The site on the mannose/fructose/sorbose-family PTS IIA component of Helcococcus kunzii posed a mixed chemical problem. Its helices placed nonpolar side chains beside acidic and hydroxyl groups, and its loops offered charges and backbone polar groups. A binder had to cover the greasy surface without leaving buried polar atoms unpaired.

Target sequence: MKLVICTHGKSAKELLESAEMIAGKQDNVVSLDFTDGCDLEELKSNLKKEILGDNNSVIVMVDLKGGTPFNLAFPFVIEKENCQMITGVNVAMLIEFFLSRTSIESIDQLVDSVIECGKESIDKISNLNQDKENEIFDDGI

Starting antibody Fv: VH: EVQLQQSGAELVRPGALVKLSCKASGFILRYFMIHWVKQRPEQGLELIGWIFPQFGKTIYDPKFQDKASITADTSSNTAYLQLSSLTSEDTAVYYCARRLERPLDYWGQGTTLTVSS VL: DIKMTQSPSSMSASLGESVTITCKASRDIDKYVSWYQQKPWKSPKTLIYYASNLYDGVPSRFSGSGSGQDYSLTISSLESDDTATYYCLQNAYPLGTFGSGTKLELK

Predicted complex (target, then binder):
Amino acid sequence: MKLVICTHGKSAKELLESAEMIAGKQDNVVSLDFTDGCDLEELKSNLKKEILGDNNSVIVMVDLKGGTPFNLAFPFVIEKENCQMITGVNVAMLIEFFLSRTSIESIDQLVDSVIECGKESIDKISNLNQDKENEIFDDGI
Amino acid sequence: EVQLQQSGAELVRPGALVKLSCKASGFILRYFMIHWVKQRPEQGLELIGWIFPQFGKTIYDPKFQDKASITADTSSNTAYLQLSSLTSEDTAVYYCARRLERPLDYWGQGTTLTVSS
Amino acid sequence: DIKMTQSPSSMSASLGESVTITCKASRDIDKYVSWYQQKPWKSPKTLIYYASNLYDGVPSRFSGSGSGQDYSLTISSLESDDTATYYCLQNAYPLGTFGSGTKLELK
């Protein structure tokens, strides 16, 4: 299972590196950055190559639904039979993908797992002045 | 203060099953990998495997695949190592250790398991 | 799987000397290597992570270096407290691999 990450700025590369700090070094993954002033035809060409140029299943992760990474990747995602796209990528999604792609062979099941993990990783933390919450903040890194 | 407190020494017979515990304090176990490491007398360190509760993942070294079962109870902030079909080869000290960004940054004190007929 | 070849297996050195312990990985591990000190009947203690980063509270006479497949731990100005067994660990891939260890004794 191949992963293509395409996000605004330099964040695709940095998100990948952040996930690798925790999940370990990963193969079969490409990060493509959408930066100010980048050549859009070159980015589109690289997306096409990385999505369509591989016979394996491909998952595409982008940041903002409806943004340039989304719009440039979308035609290639719908053209390729074994390809799905996830929006709103975060570090937890990347970790879940890397740890699960070897044991979950169904692209549908893997995508559903990654999306659920990403949603569940987002939470509100506040000063509750309770013993439970004190344990959460005892050891920062 | 980050601590991993392991259960006490075990003396068991061959063929038995044992479950070792590793209780975390000072951090939420759910958000970290917990590794289990075996050290036979006068031998080096061997990774058995690890559990990452947040992602529901458990990984084993192939030679421990049929020997070990690693679990966690996030409500009690405790990780477990279960060893089955015990033999003299399983006589060792067993450590748990924490990982996230920094590999194995905190270690438990170790649990001595002695398998004796 | 990744093999970590650690050498030497044992060594003796004098107080105040500098020693170097090496680990060679079977493939490029991109500095994802850590080093541990273990004294008799004690759990291991983390010295270094990401090839060269000193863990908090570790004396500066410990240093790590390397890249690609080749990594080393150097202990300068040996003290009697440095008598221990030292291990490397690769953590570039999900299943980590320890080196076989280096037993260091003072003459």

All structures and binding changes were computed from modelled interfaces, and none was measured. Numbering is sequential along each chain, with antibody residues labelled heavy or light. Each step mutated the parent sequence, meaning the best design up to that point.

## Step 1: CDR-H1 and CDR-H2

Scoring heavy I28→T + R30→K + Y31→N + T58→R suggested much poorer predicted binding. Of these residues, only heavy I28 had held a steady contact, against target E135. The variant could not be placed reliably, so the cause remained open.

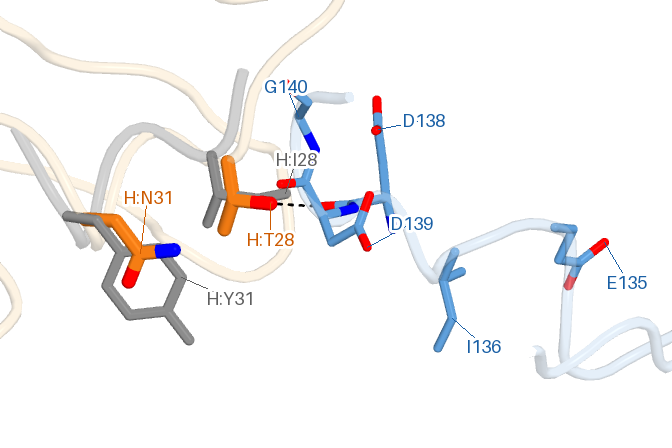
Heavy I28→T + Y31→N near target E135, I136 and D138–G140, with old side chains gray, new ones orange and target residues blue. These views use one predicted model apiece and draw its polar contacts as dashes; a bond that most other predictions lack is treated as absent in the text.

## Step 2: CDR-H1 and both CDR3 loops

Heavy I28→T + R99→K + E101→G + light A92→N sent predicted binding far below the parent's. Heavy E101 had rested on target M21, and light A92 had shared a backbone hydrogen bond with target K25. No dependable pose showed what became of either.

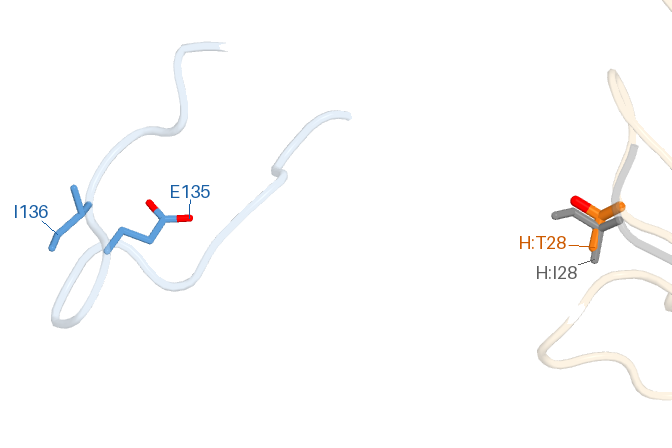
Heavy I28→T near target E135 and I136.

## Step 3: CDR-H2, CDR-H3 and the light chain

The heavy F55→H + L100→W + light Y32→R + A92→E variant was predicted to bind far less strongly. Heavy F55 had covered a largely nonpolar patch formed by target A92, I95, E96, L99 and C117. Polar histidine may have suited it poorly, but the pose was too uncertain to tell.

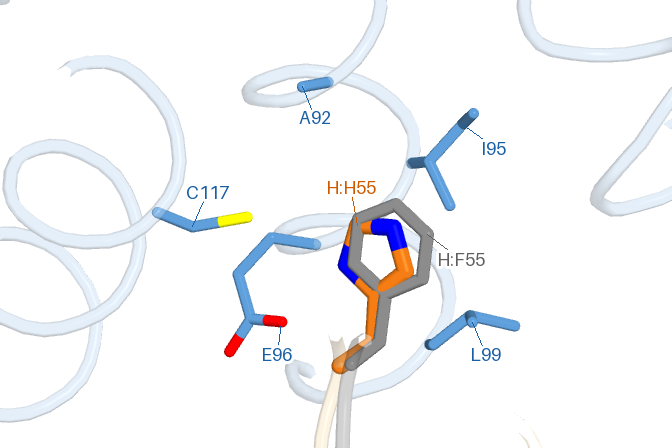
Heavy F55→H beside target A92, I95, E96, L99 and C117.

## Step 4: CDR-H2 and both CDR3 loops

Here heavy F55→Y + K57→T + E101→F + light P94→F sharply lowered predicted binding. Heavy K57 had lain against target L99 and S100, a reach that threonine might not match. Again, no credible complex emerged.

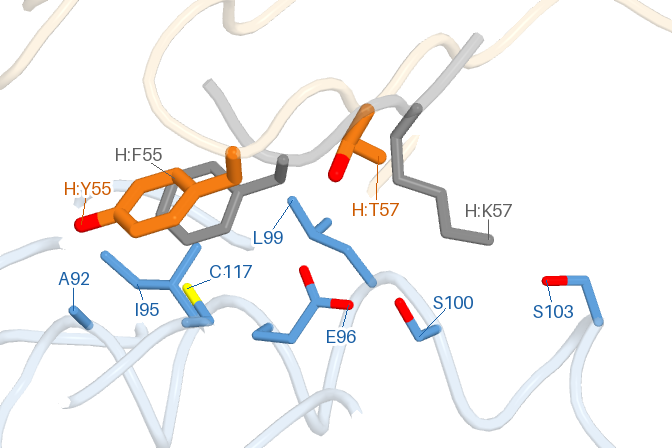
Heavy F55→Y + K57→T near target I95, E96, L99 and S100.

## Step 5: Heavy 99

Scoring heavy R99→Y suggested poorer modelled binding. The CDR-H3 arginine had grazed target M21, I22 and G24, whereas tyrosine brushed only I22. Light Y32 gained packing on target K25, but heavy M33 lost target I22, hinting that the ring disturbed its neighbours.

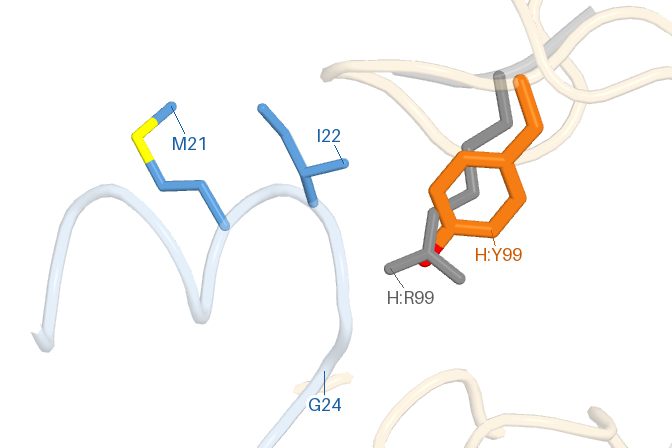
Heavy R99→Y near target M21, I22 and G24.

## Step 6: CDR-H1 and CDR-H3

Heavy G26→P + I28→T + M33→P + E101→V raised predicted binding, and the variant became the parent sequence. The pose shifted. Heavy P33 packed on target I141 where methionine had met target I22, and heavy V101 touched both target M21 and I141. Heavy Y31 formed a backbone hydrogen bond with target I141, while heavy F32 settled on target D139 and G140.

Heavy P26 had no steady contact, and heavy T28 only skimmed target I136. Packing was also lost between heavy F52 and target L99, heavy K57 and target S100, and heavy L100 and target I22. Gripping the target's C-terminal tail with compact nonpolar residues plausibly outweighed these losses, although no mutation could be credited alone.

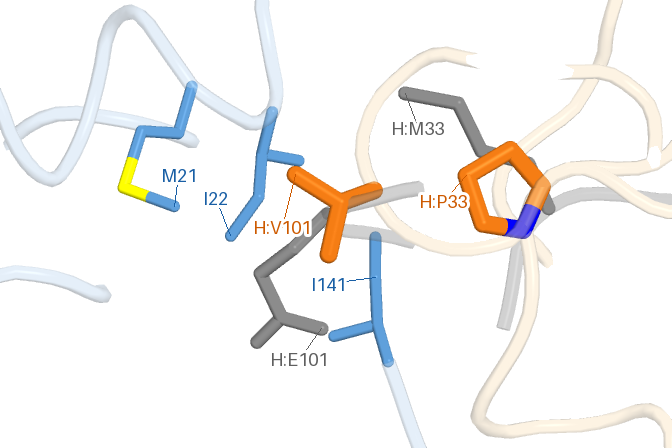
Heavy E101→V + M33→P beside target M21, I22 and I141.

## Step 7: Light 92

The light A92→I variant was expected to bind much less strongly. This CDR-L3 residue kept its backbone hydrogen bond to target K25 and even added packing against it. The contacts did not explain the drop, though a branched side chain may have strained the loop.

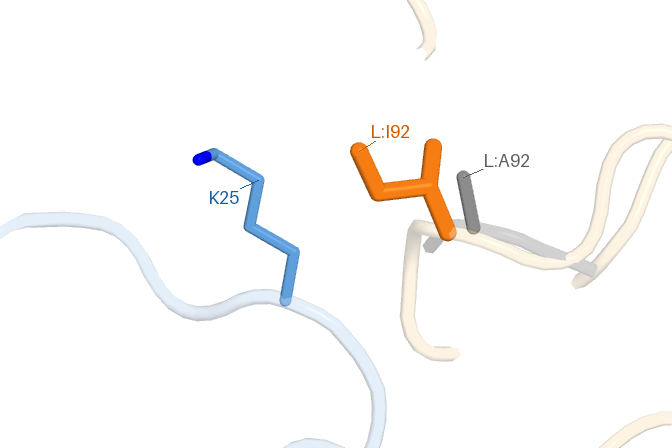
Light A92→I beside target K25.

## Step 8: CDR-H1, CDR-H2 and CDR-L3

Here heavy Y31→F + F32→Q + F55→I + light P94→R lowered predicted binding. Heavy positions 31 and 32 let go of target D139–I141, and heavy I55 no longer reached target A92 or L99. Light R94 only grazed target G24, on which proline had packed. A new hydrogen bond from heavy R102 to the target E20 backbone apparently did not compensate.

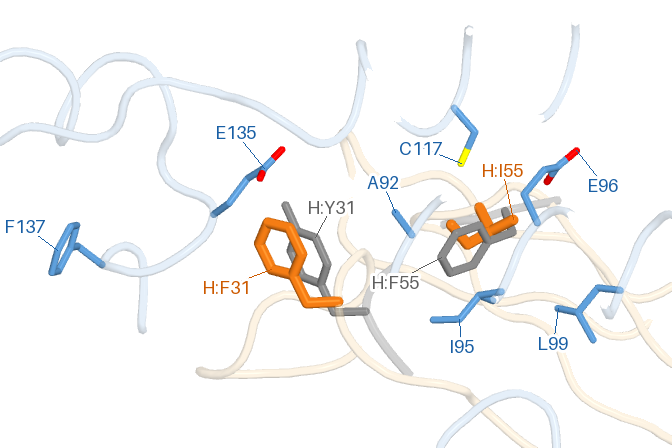
Heavy F55→I + Y31→F with target A92, I95, L99, E135 and F137.

## Step 9: Heavy 31 and 55, light 92 and 94

Scoring heavy Y31→E + F55→L + light A92→G + P94→F suggested poorer predicted binding. The pose moved, and heavy positions 31–33 lost the tail, whose acidic residues may have repelled the new glutamate. Heavy L55 retained only target I95 and C117. Light G92 kept the backbone bond to target K25, and light R27 gained a salt bridge with target D27, but the parent was retained.

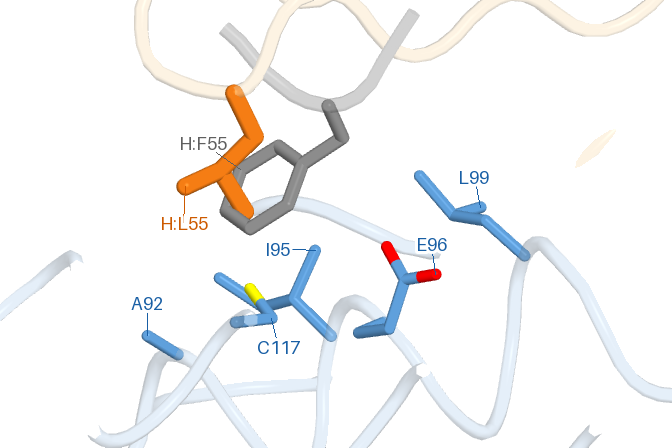
Heavy F55→L beside target A92, I95, E96, L99 and C117.

## Step 10: Heavy 59, 99 and 101, light 93

Heavy I59→Q + R99→K + V101→I + light Y93→W left predicted binding far below the parent's. All had been contact residues: heavy I59 on target L99, heavy R99 hydrogen-bonded to the target I22 backbone, heavy V101 on target M21 and I141, and light Y93 on target K25. Without a trustworthy pose, their effects could not be separated.

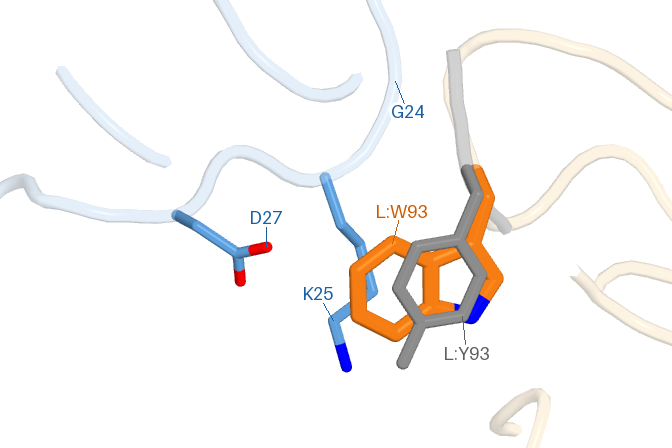
Light Y93→W near target G24, K25 and D27.

## Step 11: Heavy 26 and 102, light 31 and 94

The heavy P26→G + R102→Y + light K31→I + P94→Q variant was predicted to bind less strongly. Heavy Y102 lost arginine's glancing contact with target E20 and M21. Light Q94 traded packing on target G24 for a hydrogen bond to the target F98 backbone. The other positions made no steady contact, but removing the prolines may have loosened their loops.

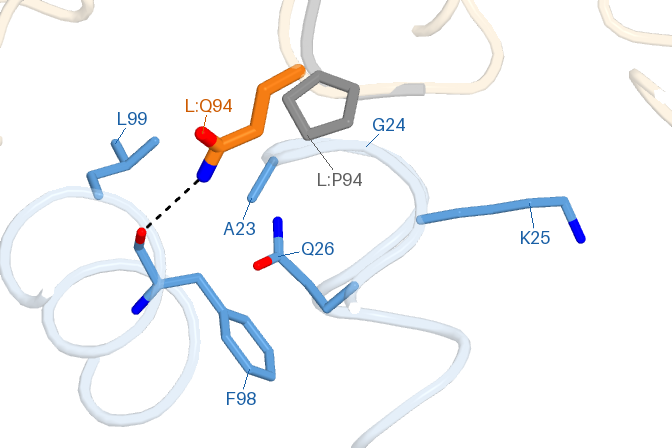
Light P94→Q near target A23–Q26, F98 and L99.

## Step 12: Heavy 57

Here heavy K57→R raised predicted binding and was carried forward. In CDR-H2, arginine preserved lysine's salt bridge with target E96 and its packing on target L99. It added packing on target S100 and hydrogen bonds to target S100 and S113. The broad guanidinium group, with its extra donors, likely served the carboxylate and hydroxyls together.

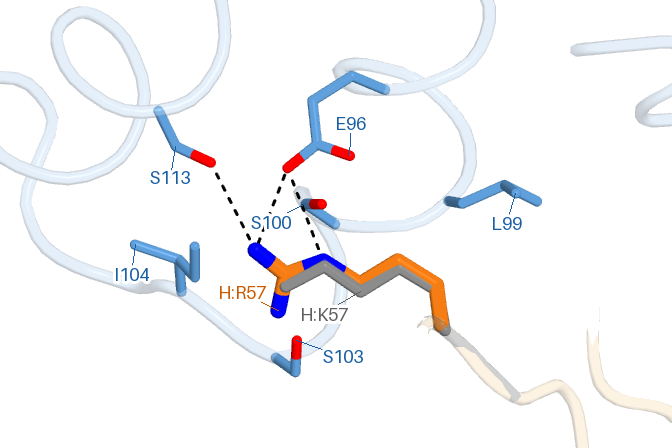
Heavy K57→R beside target E96, L99, S100 and S113.

## Step 13: CDR-H1, CDR-H2 and CDR-L1

Scoring heavy R30→K + Q54→L + light I29→V + V33→L suggested better modelled binding, and these mutations joined the parent sequence. None of the positions touched the target steadily before or after. Contacts therefore offered no explanation, though an indirect effect on loop shape was possible.

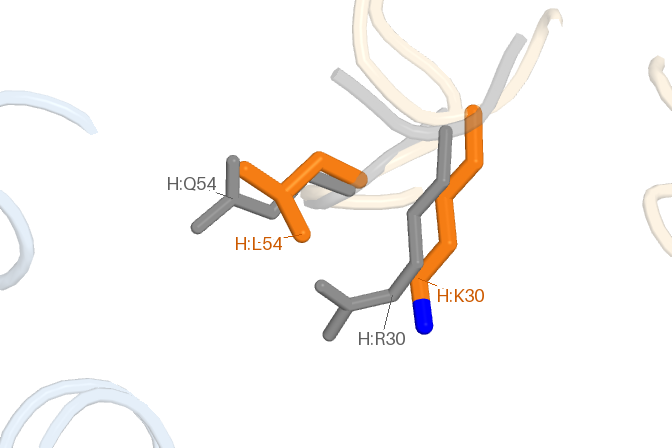
Heavy R30→K + Q54→L, with no target residue close enough to be drawn.

## Step 14: Heavy 31, 57 and 102, light 94

Heavy Y31→N + R57→K + R102→Y + light P94→I drove predicted binding far down. The set reversed step 12 and replaced heavy Y31, bonded to the target I141 backbone, and heavy R102, now packed on target M21. The reversal probably contributed, but no reliable pose was obtained.

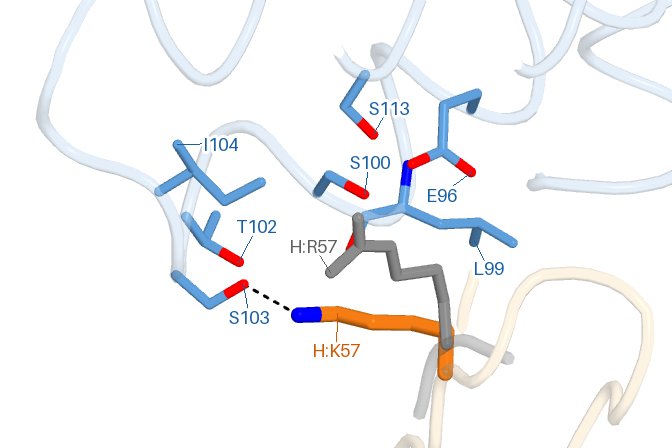
Heavy R57→K near target E96, L99, S100 and S113.

## Step 15: CDR-H1 and heavy 55

The heavy P26→I + F27→Y + F32→R + F55→Y variant was expected to bind less strongly. Contacts with the tail increased: heavy R32 hydrogen-bonded to the backbone of target D139 and G140, while heavy Y27 packed on that aspartate and heavy R98 formed a salt bridge with it. Heavy Y55, however, lost target L99. That loss, or the cost of stripping water from the new polar groups, may have outweighed the gains.

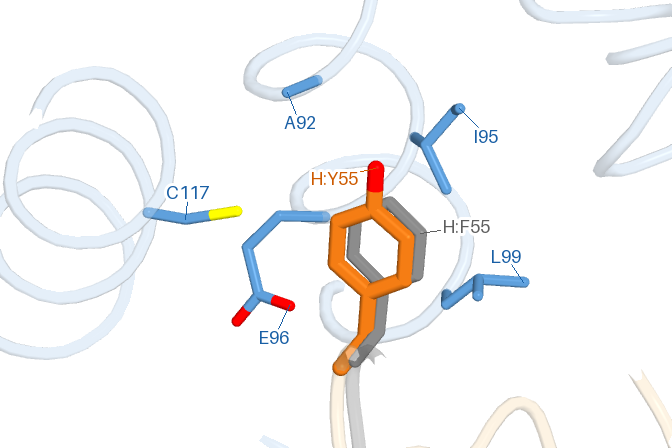
Heavy F55→Y beside target A92, I95, E96, L99 and C117.

## Step 16: Heavy 99

Here heavy R99→K lowered predicted binding. Arginine's hydrogen bond to the target I22 backbone gave way to slight contact with target M21, I22 and I141. Since lysine kept the charge and tyrosine had also fared worse, arginine's reach and shape appeared to matter.

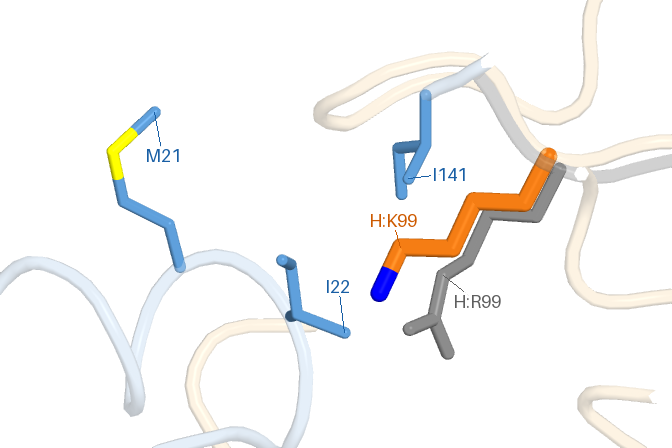
Heavy R99→K near target M21, I22 and I141.

## Step 17: Heavy 32, 33, 52 and 102

Scoring heavy F32→E + P33→A + F52→L + R102→D suggested much poorer predicted binding. Heavy E32 and A33 only brushed the tail, heavy L52 lost target I22, and heavy D102 left target M21. New contacts from heavy F27, T28 and Y31 lay earlier in the tail, at target E135, I136 and D138. Thinner packing and added negative charge near an acidic surface were plausible causes.

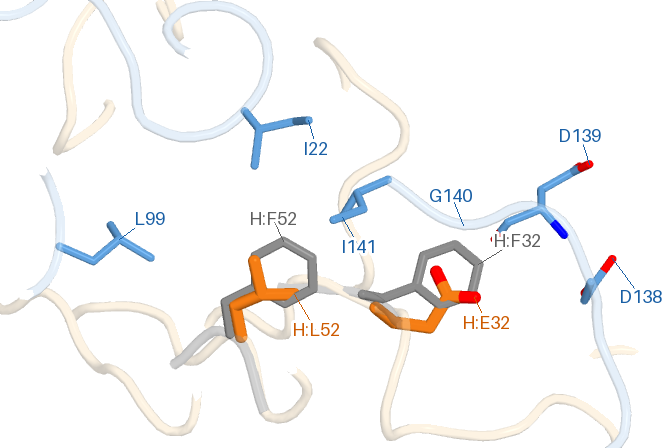
Heavy F32→E + F52→L near target I22, L99 and D138–I141.

## Final design and site preferences

The best design came from step 13 and carried heavy G26→P + I28→T + R30→K + M33→P + Q54→L + K57→R + E101→V + light I29→V + V33→L. Its predicted binding was far better than the starting design's, with moderate confidence in the interface.

Final sequence: VH: EVQLQQSGAELVRPGALVKLSCKASPFTLKYFPIHWVKQRPEQGLELIGWIFPLFGRTIYDPKFQDKASITADTSSNTAYLQLSSLTSEDTAVYYCARRLVRPLDYWGQGTTLTVSS VL: DIKMTQSPSSMSASLGESVTITCKASRDVDKYLSWYQQKPWKSPKTLIYYASNLYDGVPSRFSGSGSGQDYSLTISSLESDDTATYYCLQNAYPLGTFGSGTKLELK

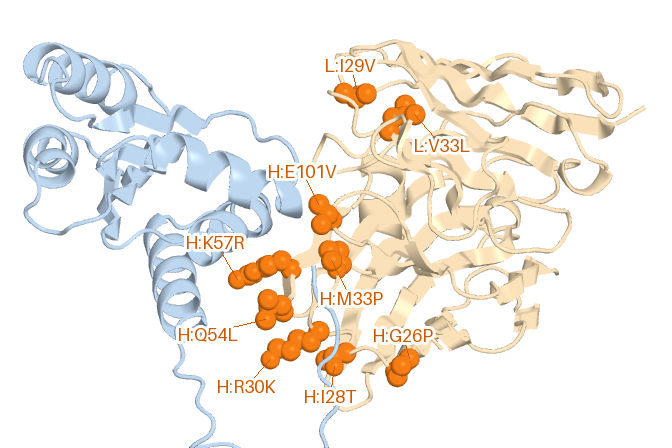
The final complex, with the target pale blue, the binder pale orange and side chains that differ from the start as orange spheres.

The predictions favored nonpolar cover on the target's helices: heavy F55 over target A92, I95, L99 and C117, heavy W50 and I59 on target L99, and heavy F52 between target I22 and I141. The tail was held by the heavy Y31 backbone, aromatic heavy F32, and aliphatic heavy P33, L100 and V101, with heavy V101 and R102 also covering target M21. Support for these choices came from modelled contacts and grouped mutations.

Single mutations gave firmer evidence. They favored arginine at heavy 57, facing target E96 and nearby serines, arginine at heavy 99, facing the target I22 backbone, and small alanine at light 92, which held target K25 alongside light Y93.

The predictions argued against lysine in place of either arginine and against isoleucine at light 92. More tentatively, they disfavored replacing heavy F55 or placing acidic residues beside the tail. Extra contacts alone did not ensure better predicted binding.